Side-chain substitutions in a minibinder against an actinomycete protein

The target was a sulfatase-modifying factor enzyme-like domain-containing protein from Actinomycetes, of which the sequence below may represent a single domain.

Target sequence: MKIEWVEVSGGTCRFGDDARPVEVGTLLWTRTPITCAQLRGERGGERGLHPVTGMTHAEATEIARALGGRLPTSAEWEWMAGGPARRRWPWGDQDWTPELANLRDCGLGTTCPVDANPDGATPEGLLEVAGNVWEWTARATMGGGVTLRGGSYASPTLYARTTFLNAAPVELASPGIGMRVVRQP

The starting design was a 64-residue minibinder: METKEEKIERLANMYFDFLEKFSGQLPEEQIEEIMKSVIKEQSGSITEEDFNEIESRAKKLFNQ

Predicted starting complex, target first:
């Protein structure tokens, strides 16, 4: 139930479709999305290793603070997911197969445990970056939205590309949206 | 390499998915603001004309 923190060295993120340069610092990242057991202890129940979901953006922000960190920016997330090589997927440039990430075409229709897809890890060992749950970021949109990254169990595979970003209104509490946390080393 | 047409189609499908989720929950203007914001951040080279095409395609799909 203990949170594992993984260092990701900073650098210049070639952000988005146009590869716009954005400087990103070295950060510690939670290895997985925050799990029900990490947030709720034994009250996480049988789904203890599943990502926690159903939080609004404000709730996710407060959880991140209570865990000693914050939500990542969208560029920080993209740098973590793609690294200096701008990997197409967190695991590299190999096209998706069902054992790499929990996406719509897996047919599971719900979250999976955060240890279910070890071959989908980034080189640093971050898990469930593509698929499973969208992850709240700290990047506000106009219109009261916030950027989401990574795709969920309900997403087509294209949405899990490291450079793909989506959004949701800040008040949304969805079974497909979770979070991970960053902090300064 | 993604062509401009492939990019517009991808972004239109994303916008369409957002409409399917939120058209009954959010005002149309708010959906437009959110989608314009995220699309421009994701792809800053998208022109106003391209965004209008993306939006038009998404709304056409949504309205059949």

The site on the target comprised an acidic loop carrying D17 and D18, a stretch from R139 to G145 ending in glycines, and a largely hydrophobic surface including L158, Y159, F164, L165 and P169. The binder met it with helices 1 and 2 and adjoining loops. All structures and effects reported here were computed, and they remain plausible predictions without experimental verification. Substitutions always refer to the binder, and each variant was made from, and compared with, the best design so far, called the working design.

1. E33→A, in helix 2, was predicted to leave binding essentially unchanged. The glutamate had rested against target M142 and G143, whereas alanine touched only M142. Neither the charge nor the length of this side chain seemed to matter much, and the starting design remained the working design.

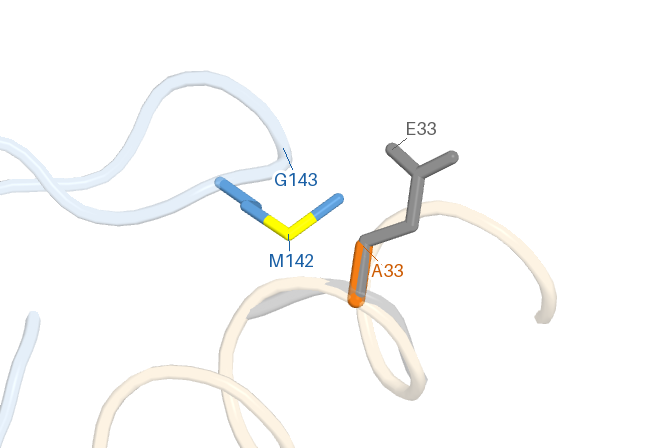
E33→A beside target M142 and G143, with the old side chain in gray, the new one in orange and target residues in blue. Throughout, dashed lines are the polar contacts of just the one model drawn; the description keeps to bonds found in a majority of the models.

2. E33→M with S43→H was predicted to destabilize the complex severely. Methionine still lay against target M142 and G143, and histidine, in the loop after helix 2, preserved the hydrogen bond to target D17. Binder V38 lost target A167, while binder Q42 gained a hydrogen bond to the target T163 backbone. These modest shifts did not explain so large a decline.

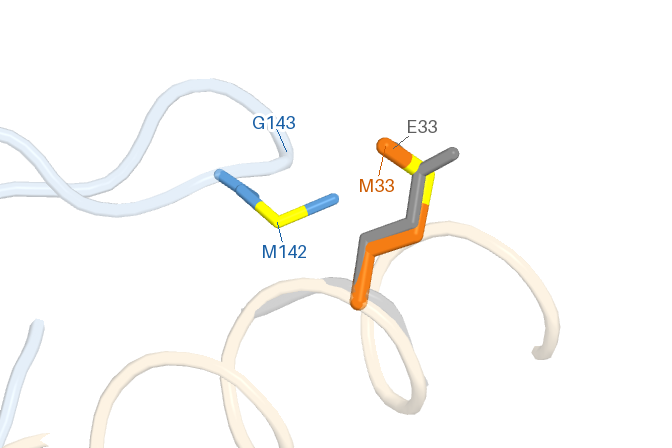
E33→M with target M142 and G143.

3. Predicted binding was much weaker with L26→F. The leucine, in the loop between helices 1 and 2, had leaned on target P169. The variant could not be placed on the target with confidence, so crowding by the rigid aromatic ring was only a possible explanation.

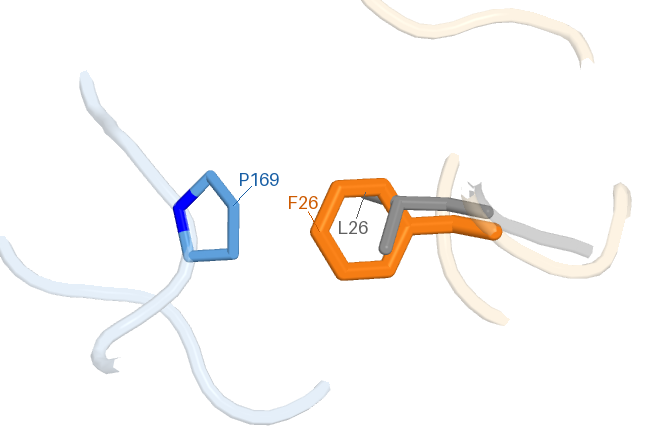
L26→F near target P169, with the variant superimposed on the earlier design's pose.

4. Combining E41→W and S45→N was predicted to weaken binding greatly. E41, in helix 2, had touched target F15 and formed a salt bridge with target R139, while the loop residue S45 had hydrogen-bonded to target D18. No reliable binding arrangement emerged. Replacing a paired charge with a bulky ring was a plausible cause, but could not be separated from the loop substitution.

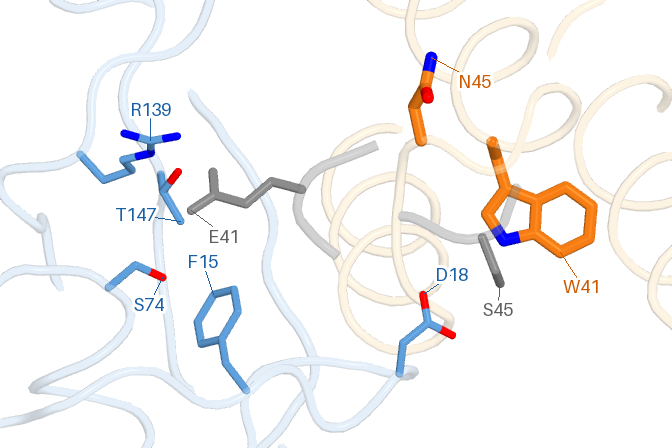
E41→W and S45→N near target F15, D18 and R139, with the variant superimposed on the earlier design's pose.

5. E41→D was predicted to destabilize the complex. Aspartate kept the negative charge but lost the salt bridge to target R139 and only grazed target F15, T147 and L165. Being one methylene shorter, it probably could not deliver its carboxylate to the arginine.

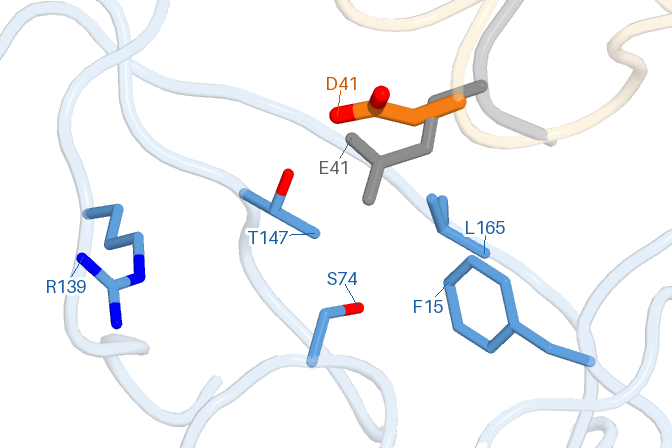
E41→D with target F15, R139, T147 and L165.

6. With R10→H and Q42→S together, predicted binding was weaker. In helix 1, histidine stayed against target L158 but lost the arginine's salt bridge to target D17. At the end of helix 2, serine kept the backbone hydrogen bond to target D17 and contact with target L165, but gave up target F164 and the hydrogen bond to the L165 backbone. Both substitutions removed interactions, so this variant alone could not apportion the cost.

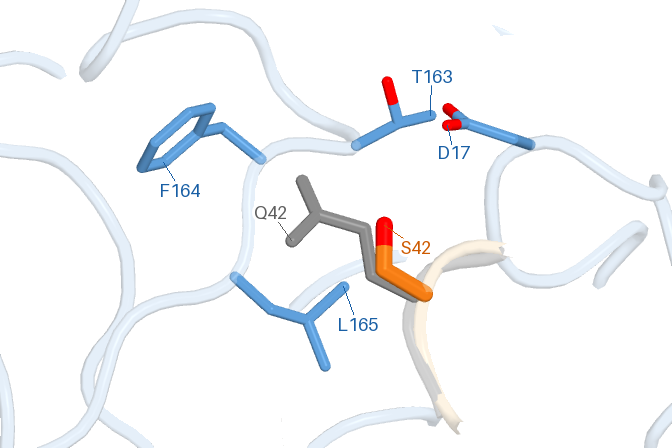
Q42→S with target D17, F164 and L165.

7. V38→F, in helix 2, was predicted to weaken binding sharply. Phenylalanine touched the same target residues as valine, L165, N166 and A167, but the surroundings shifted. Binder F18 reached target A167 and P169, while binder S37 lost its hold on target M142 and binder R10 left target L158. The ring probably needed more room than was available and displaced established contacts.

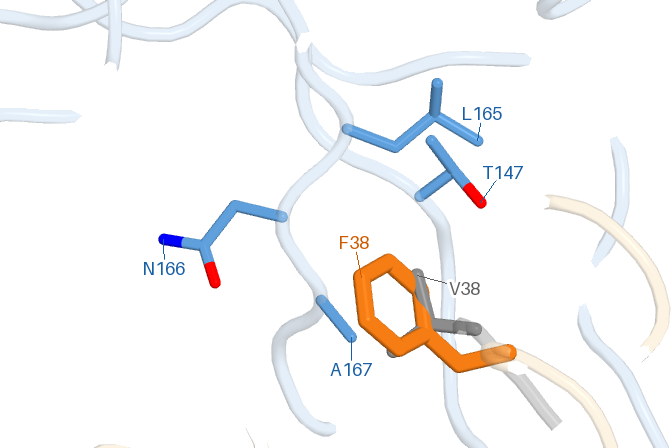
V38→F with target L165, N166 and A167.

8. K7→R together with Q42→S was predicted to strengthen binding. Arginine, in helix 1, retained the lysine's salt bridge to target D18 and added a hydrogen bond to the target D17 backbone. Serine again gave up the glutamine's contact with target F164, but now hydrogen-bonded to both the side chain and backbone of target D17 and made a backbone hydrogen bond with target D18. Richer hydrogen bonding to the acidic loop may explain the gain, although neither substitution was tested alone. The result also suggested that R10→H had been the liability in variant 6. This variant became the working design.

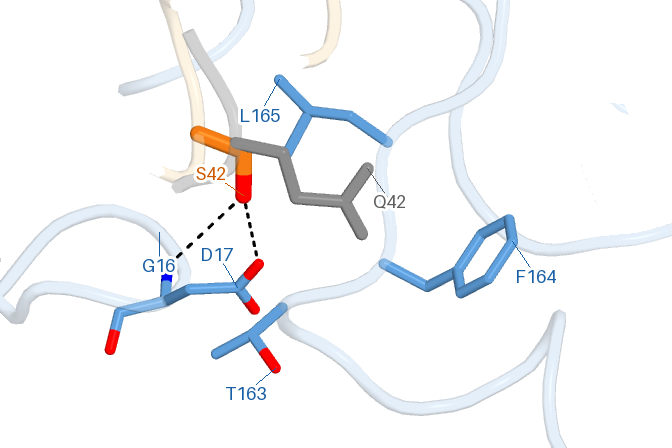
Q42→S with target G16, D17, F164 and L165.

9. E41→Q gave weaker predicted binding. Glutamine has the length of glutamate without its charge, and it exchanged the salt bridge to target R139 and contacts with target F15 and L165 for a hydrogen bond to the target A140 backbone. Taken with the aspartate variant, this implied that the position needed both reach and negative charge.

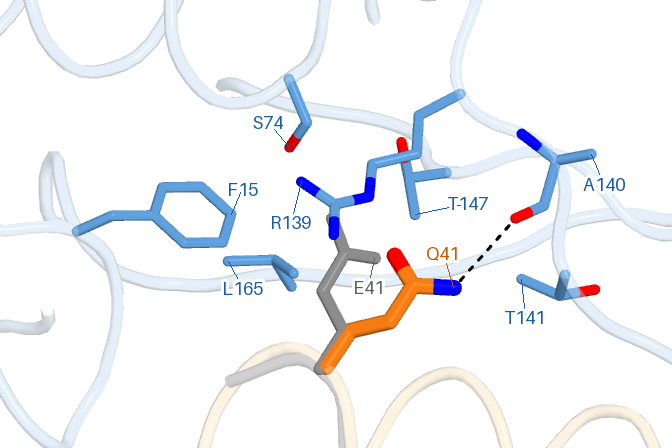
E41→Q with target F15, R139, A140 and L165.

10. M14→H, in helix 1, was predicted to stabilize the complex. Methionine had contacted only target F164; histidine kept that contact and also reached target N166, forming a hydrogen bond. Binder V38 lost N166, and binder S42 lost its backbone bond to target D18. A ring bearing polar nitrogens apparently suited a spot where an aromatic side chain adjoins an amide. The substitution was carried into the working design.

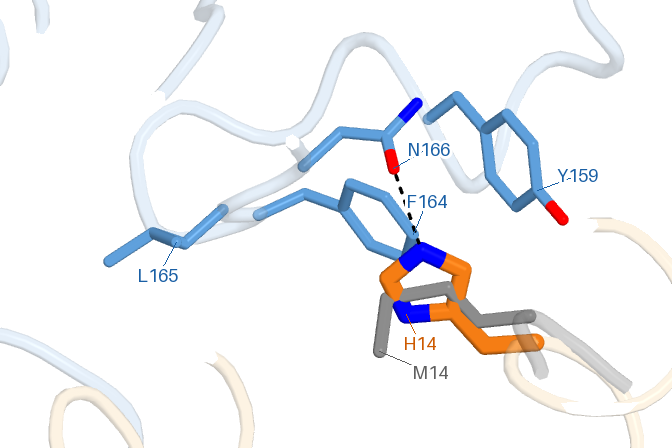
M14→H with target F164 and N166.

11. G44→P made no appreciable difference to predicted binding. The glycine, in the loop after helix 2, had made a backbone hydrogen bond to target D18. Proline, which has no backbone NH, rested against that residue instead, perhaps offsetting the loss. The working design kept glycine.

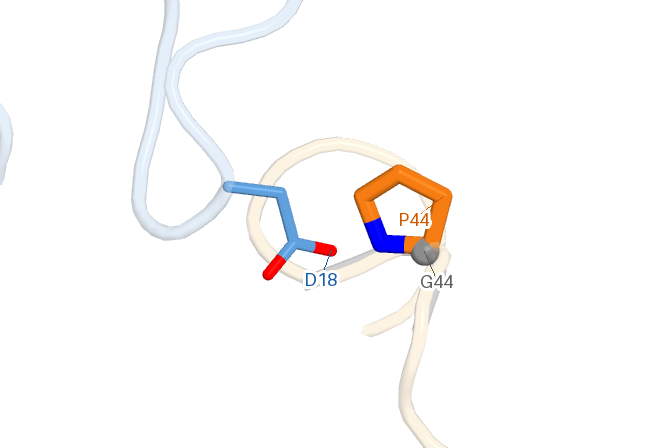
G44→P with target D18.

12. Predicted binding also stayed about level with Q30→R, in helix 2. Arginine kept the hydrogen bond to the target G143 backbone, added another to target G144 and formed a salt bridge with target E171, while binder S37 no longer lay against target M142. Polar contacts at an interface edge compete with water, which may be why these brought no net gain. The substitution was not retained.

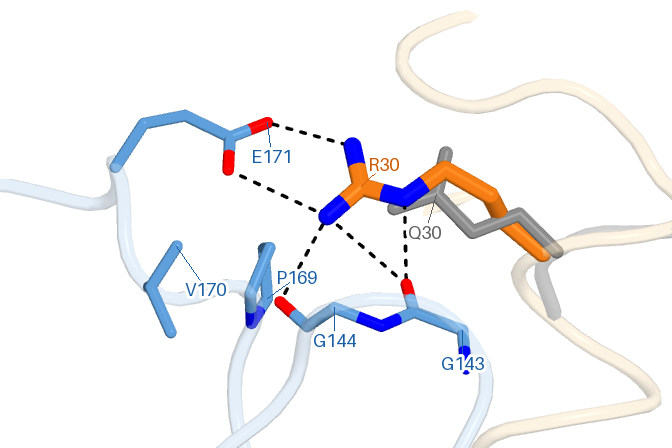
Q30→R with target G143, G144 and E171.

13. R7→L with S42→W was predicted to destabilize the complex substantially. Leucine only brushed target D17 and lost the salt bridge to target D18. Tryptophan spread across target G16, D17, F164 and L165, but of the serine's hydrogen bonds only the one between backbones survived. Binder S43 also lost target D17. Added hydrophobic surface seemed a poor exchange for polar partners to the acidic loop, though the share of each substitution was unknown.

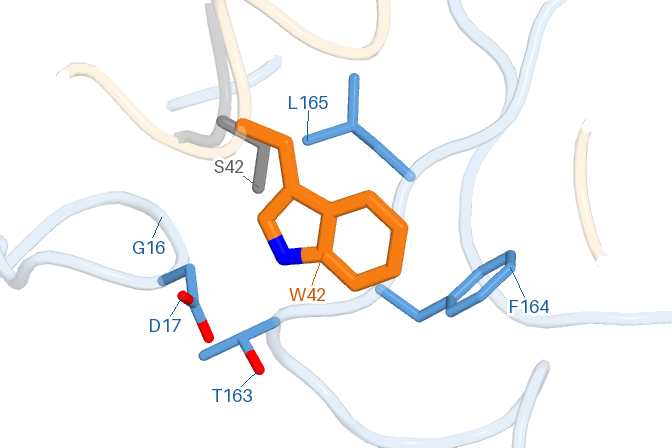
S42→W with target G16, D17, F164 and L165.

14. S43→Y was predicted to have little effect on binding and was not adopted. Tyrosine lost the serine's hydrogen bond to target D17 and scarcely met the acidic loop, while binder S42 regained its backbone bond to target D18 and binder V38 regained target N166. The serine's bond thus appeared dispensable in this design.

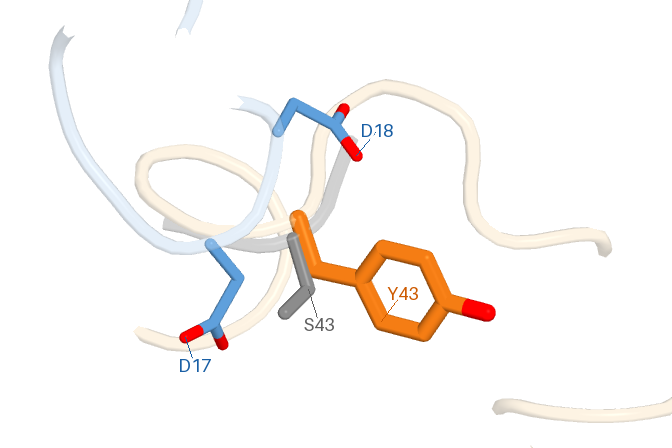
S43→Y with target D17 and D18.

15. S42→K made predicted binding far weaker. Lysine kept the backbone hydrogen bond to target D17 and contact with target L165, but lost the serine's other bonds to D17 and formed no salt bridge. Here, fitting a short hydrogen-bonding group against the loop seemed more important than offering an opposite charge.

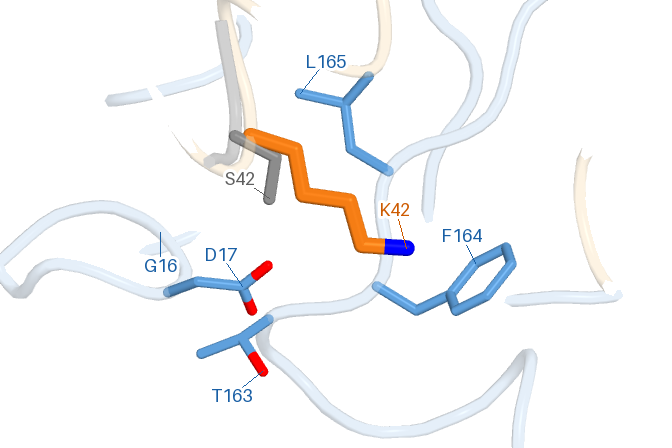
S42→K with target D17, F164 and L165.

16. H14→F with L26→I was predicted to weaken binding. Phenylalanine still touched target F164 and N166 but could not hydrogen-bond to the latter, and isoleucine kept the contact with target P169. New contacts, from binder V38 to target A167 and binder E41 to target T147, did not compensate. The lost hydrogen bond was a cause consistent with variant 10, although the branched isoleucine may have contributed.

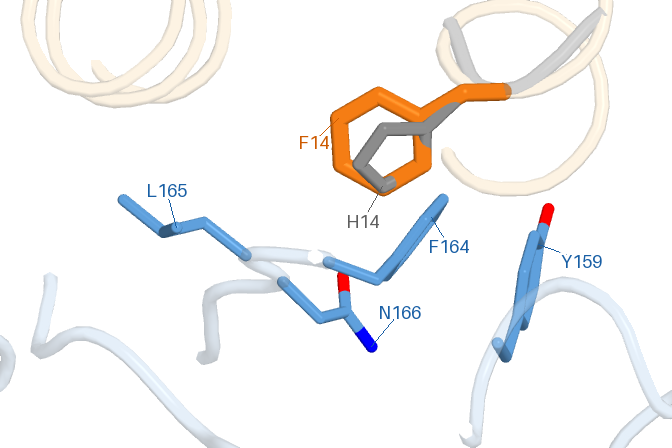
H14→F with target F164 and N166.

17. I34→F with S43→H was predicted to destabilize the complex heavily. The isoleucine, in helix 2, had sat against target G143 and G145, and the serine had bonded to target D17. The variant's position on the target was too uncertain to interpret. A ring may have been too large against the glycine backbone, but S43→H had also been present in variant 2, so neither substitution could be singled out.

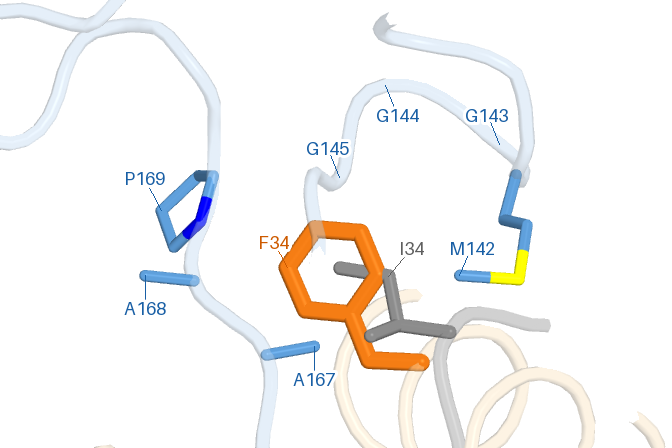
I34→F with target G143, G144 and G145.

18. G44→H left predicted binding much as it was. Histidine preserved the backbone hydrogen bond to target D18 and added contact with target R20. As with proline, the position accepted a side chain without evident benefit, and glycine was kept.

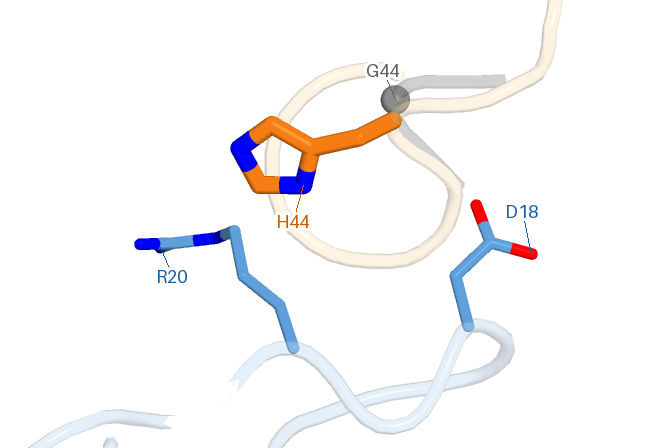
G44→H with target D18 and R20.

The best design overall was variant 10, which carried K7→R, M14→H and Q42→S. Its interface was modelled with confidence, and its predicted binding was stronger than that of the starting design.

Final sequence: METKEERIERLANHYFDFLEKFSGQLPEEQIEEIMKSVIKESSGSITEEDFNEIESRAKKLFNQ

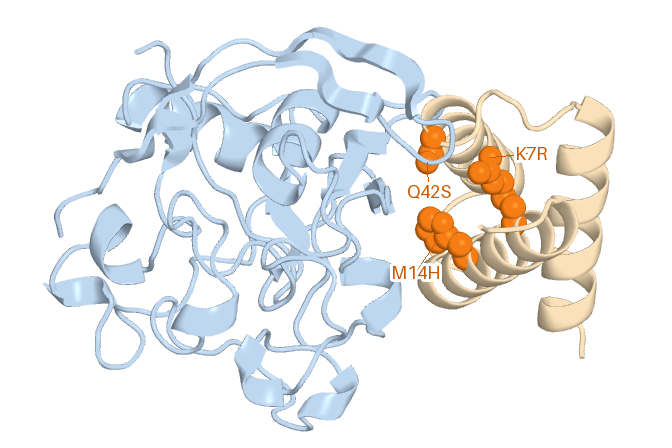
The final complex, with the target in pale blue, the binder in pale orange and the side chains that differ from the start as orange spheres.

Overall, the predictions favored a binder that met the target's acidic D17 and D18 with arginines at positions 7 and 10 and a small serine at 42, although support for the arginines came only from paired substitutions. They also favored glutamate at 41, long and charged enough to pair with target R139, and histidine at 14, able to touch target F164 while hydrogen-bonding to N166. Aliphatic side chains at 26, 34 and 38 suited the surface around target P169, G143 and L165, and every variant with phenylalanine at one of these positions had much weaker predicted binding. The predictions likewise argued against shortening or neutralizing binder E41, against lysine at 42 and, less conclusively, against tryptophan at 42 or histidine at 43. Positions 30, 33, 43 and 44 each tolerated some change, but extra contacts there brought no predicted gain.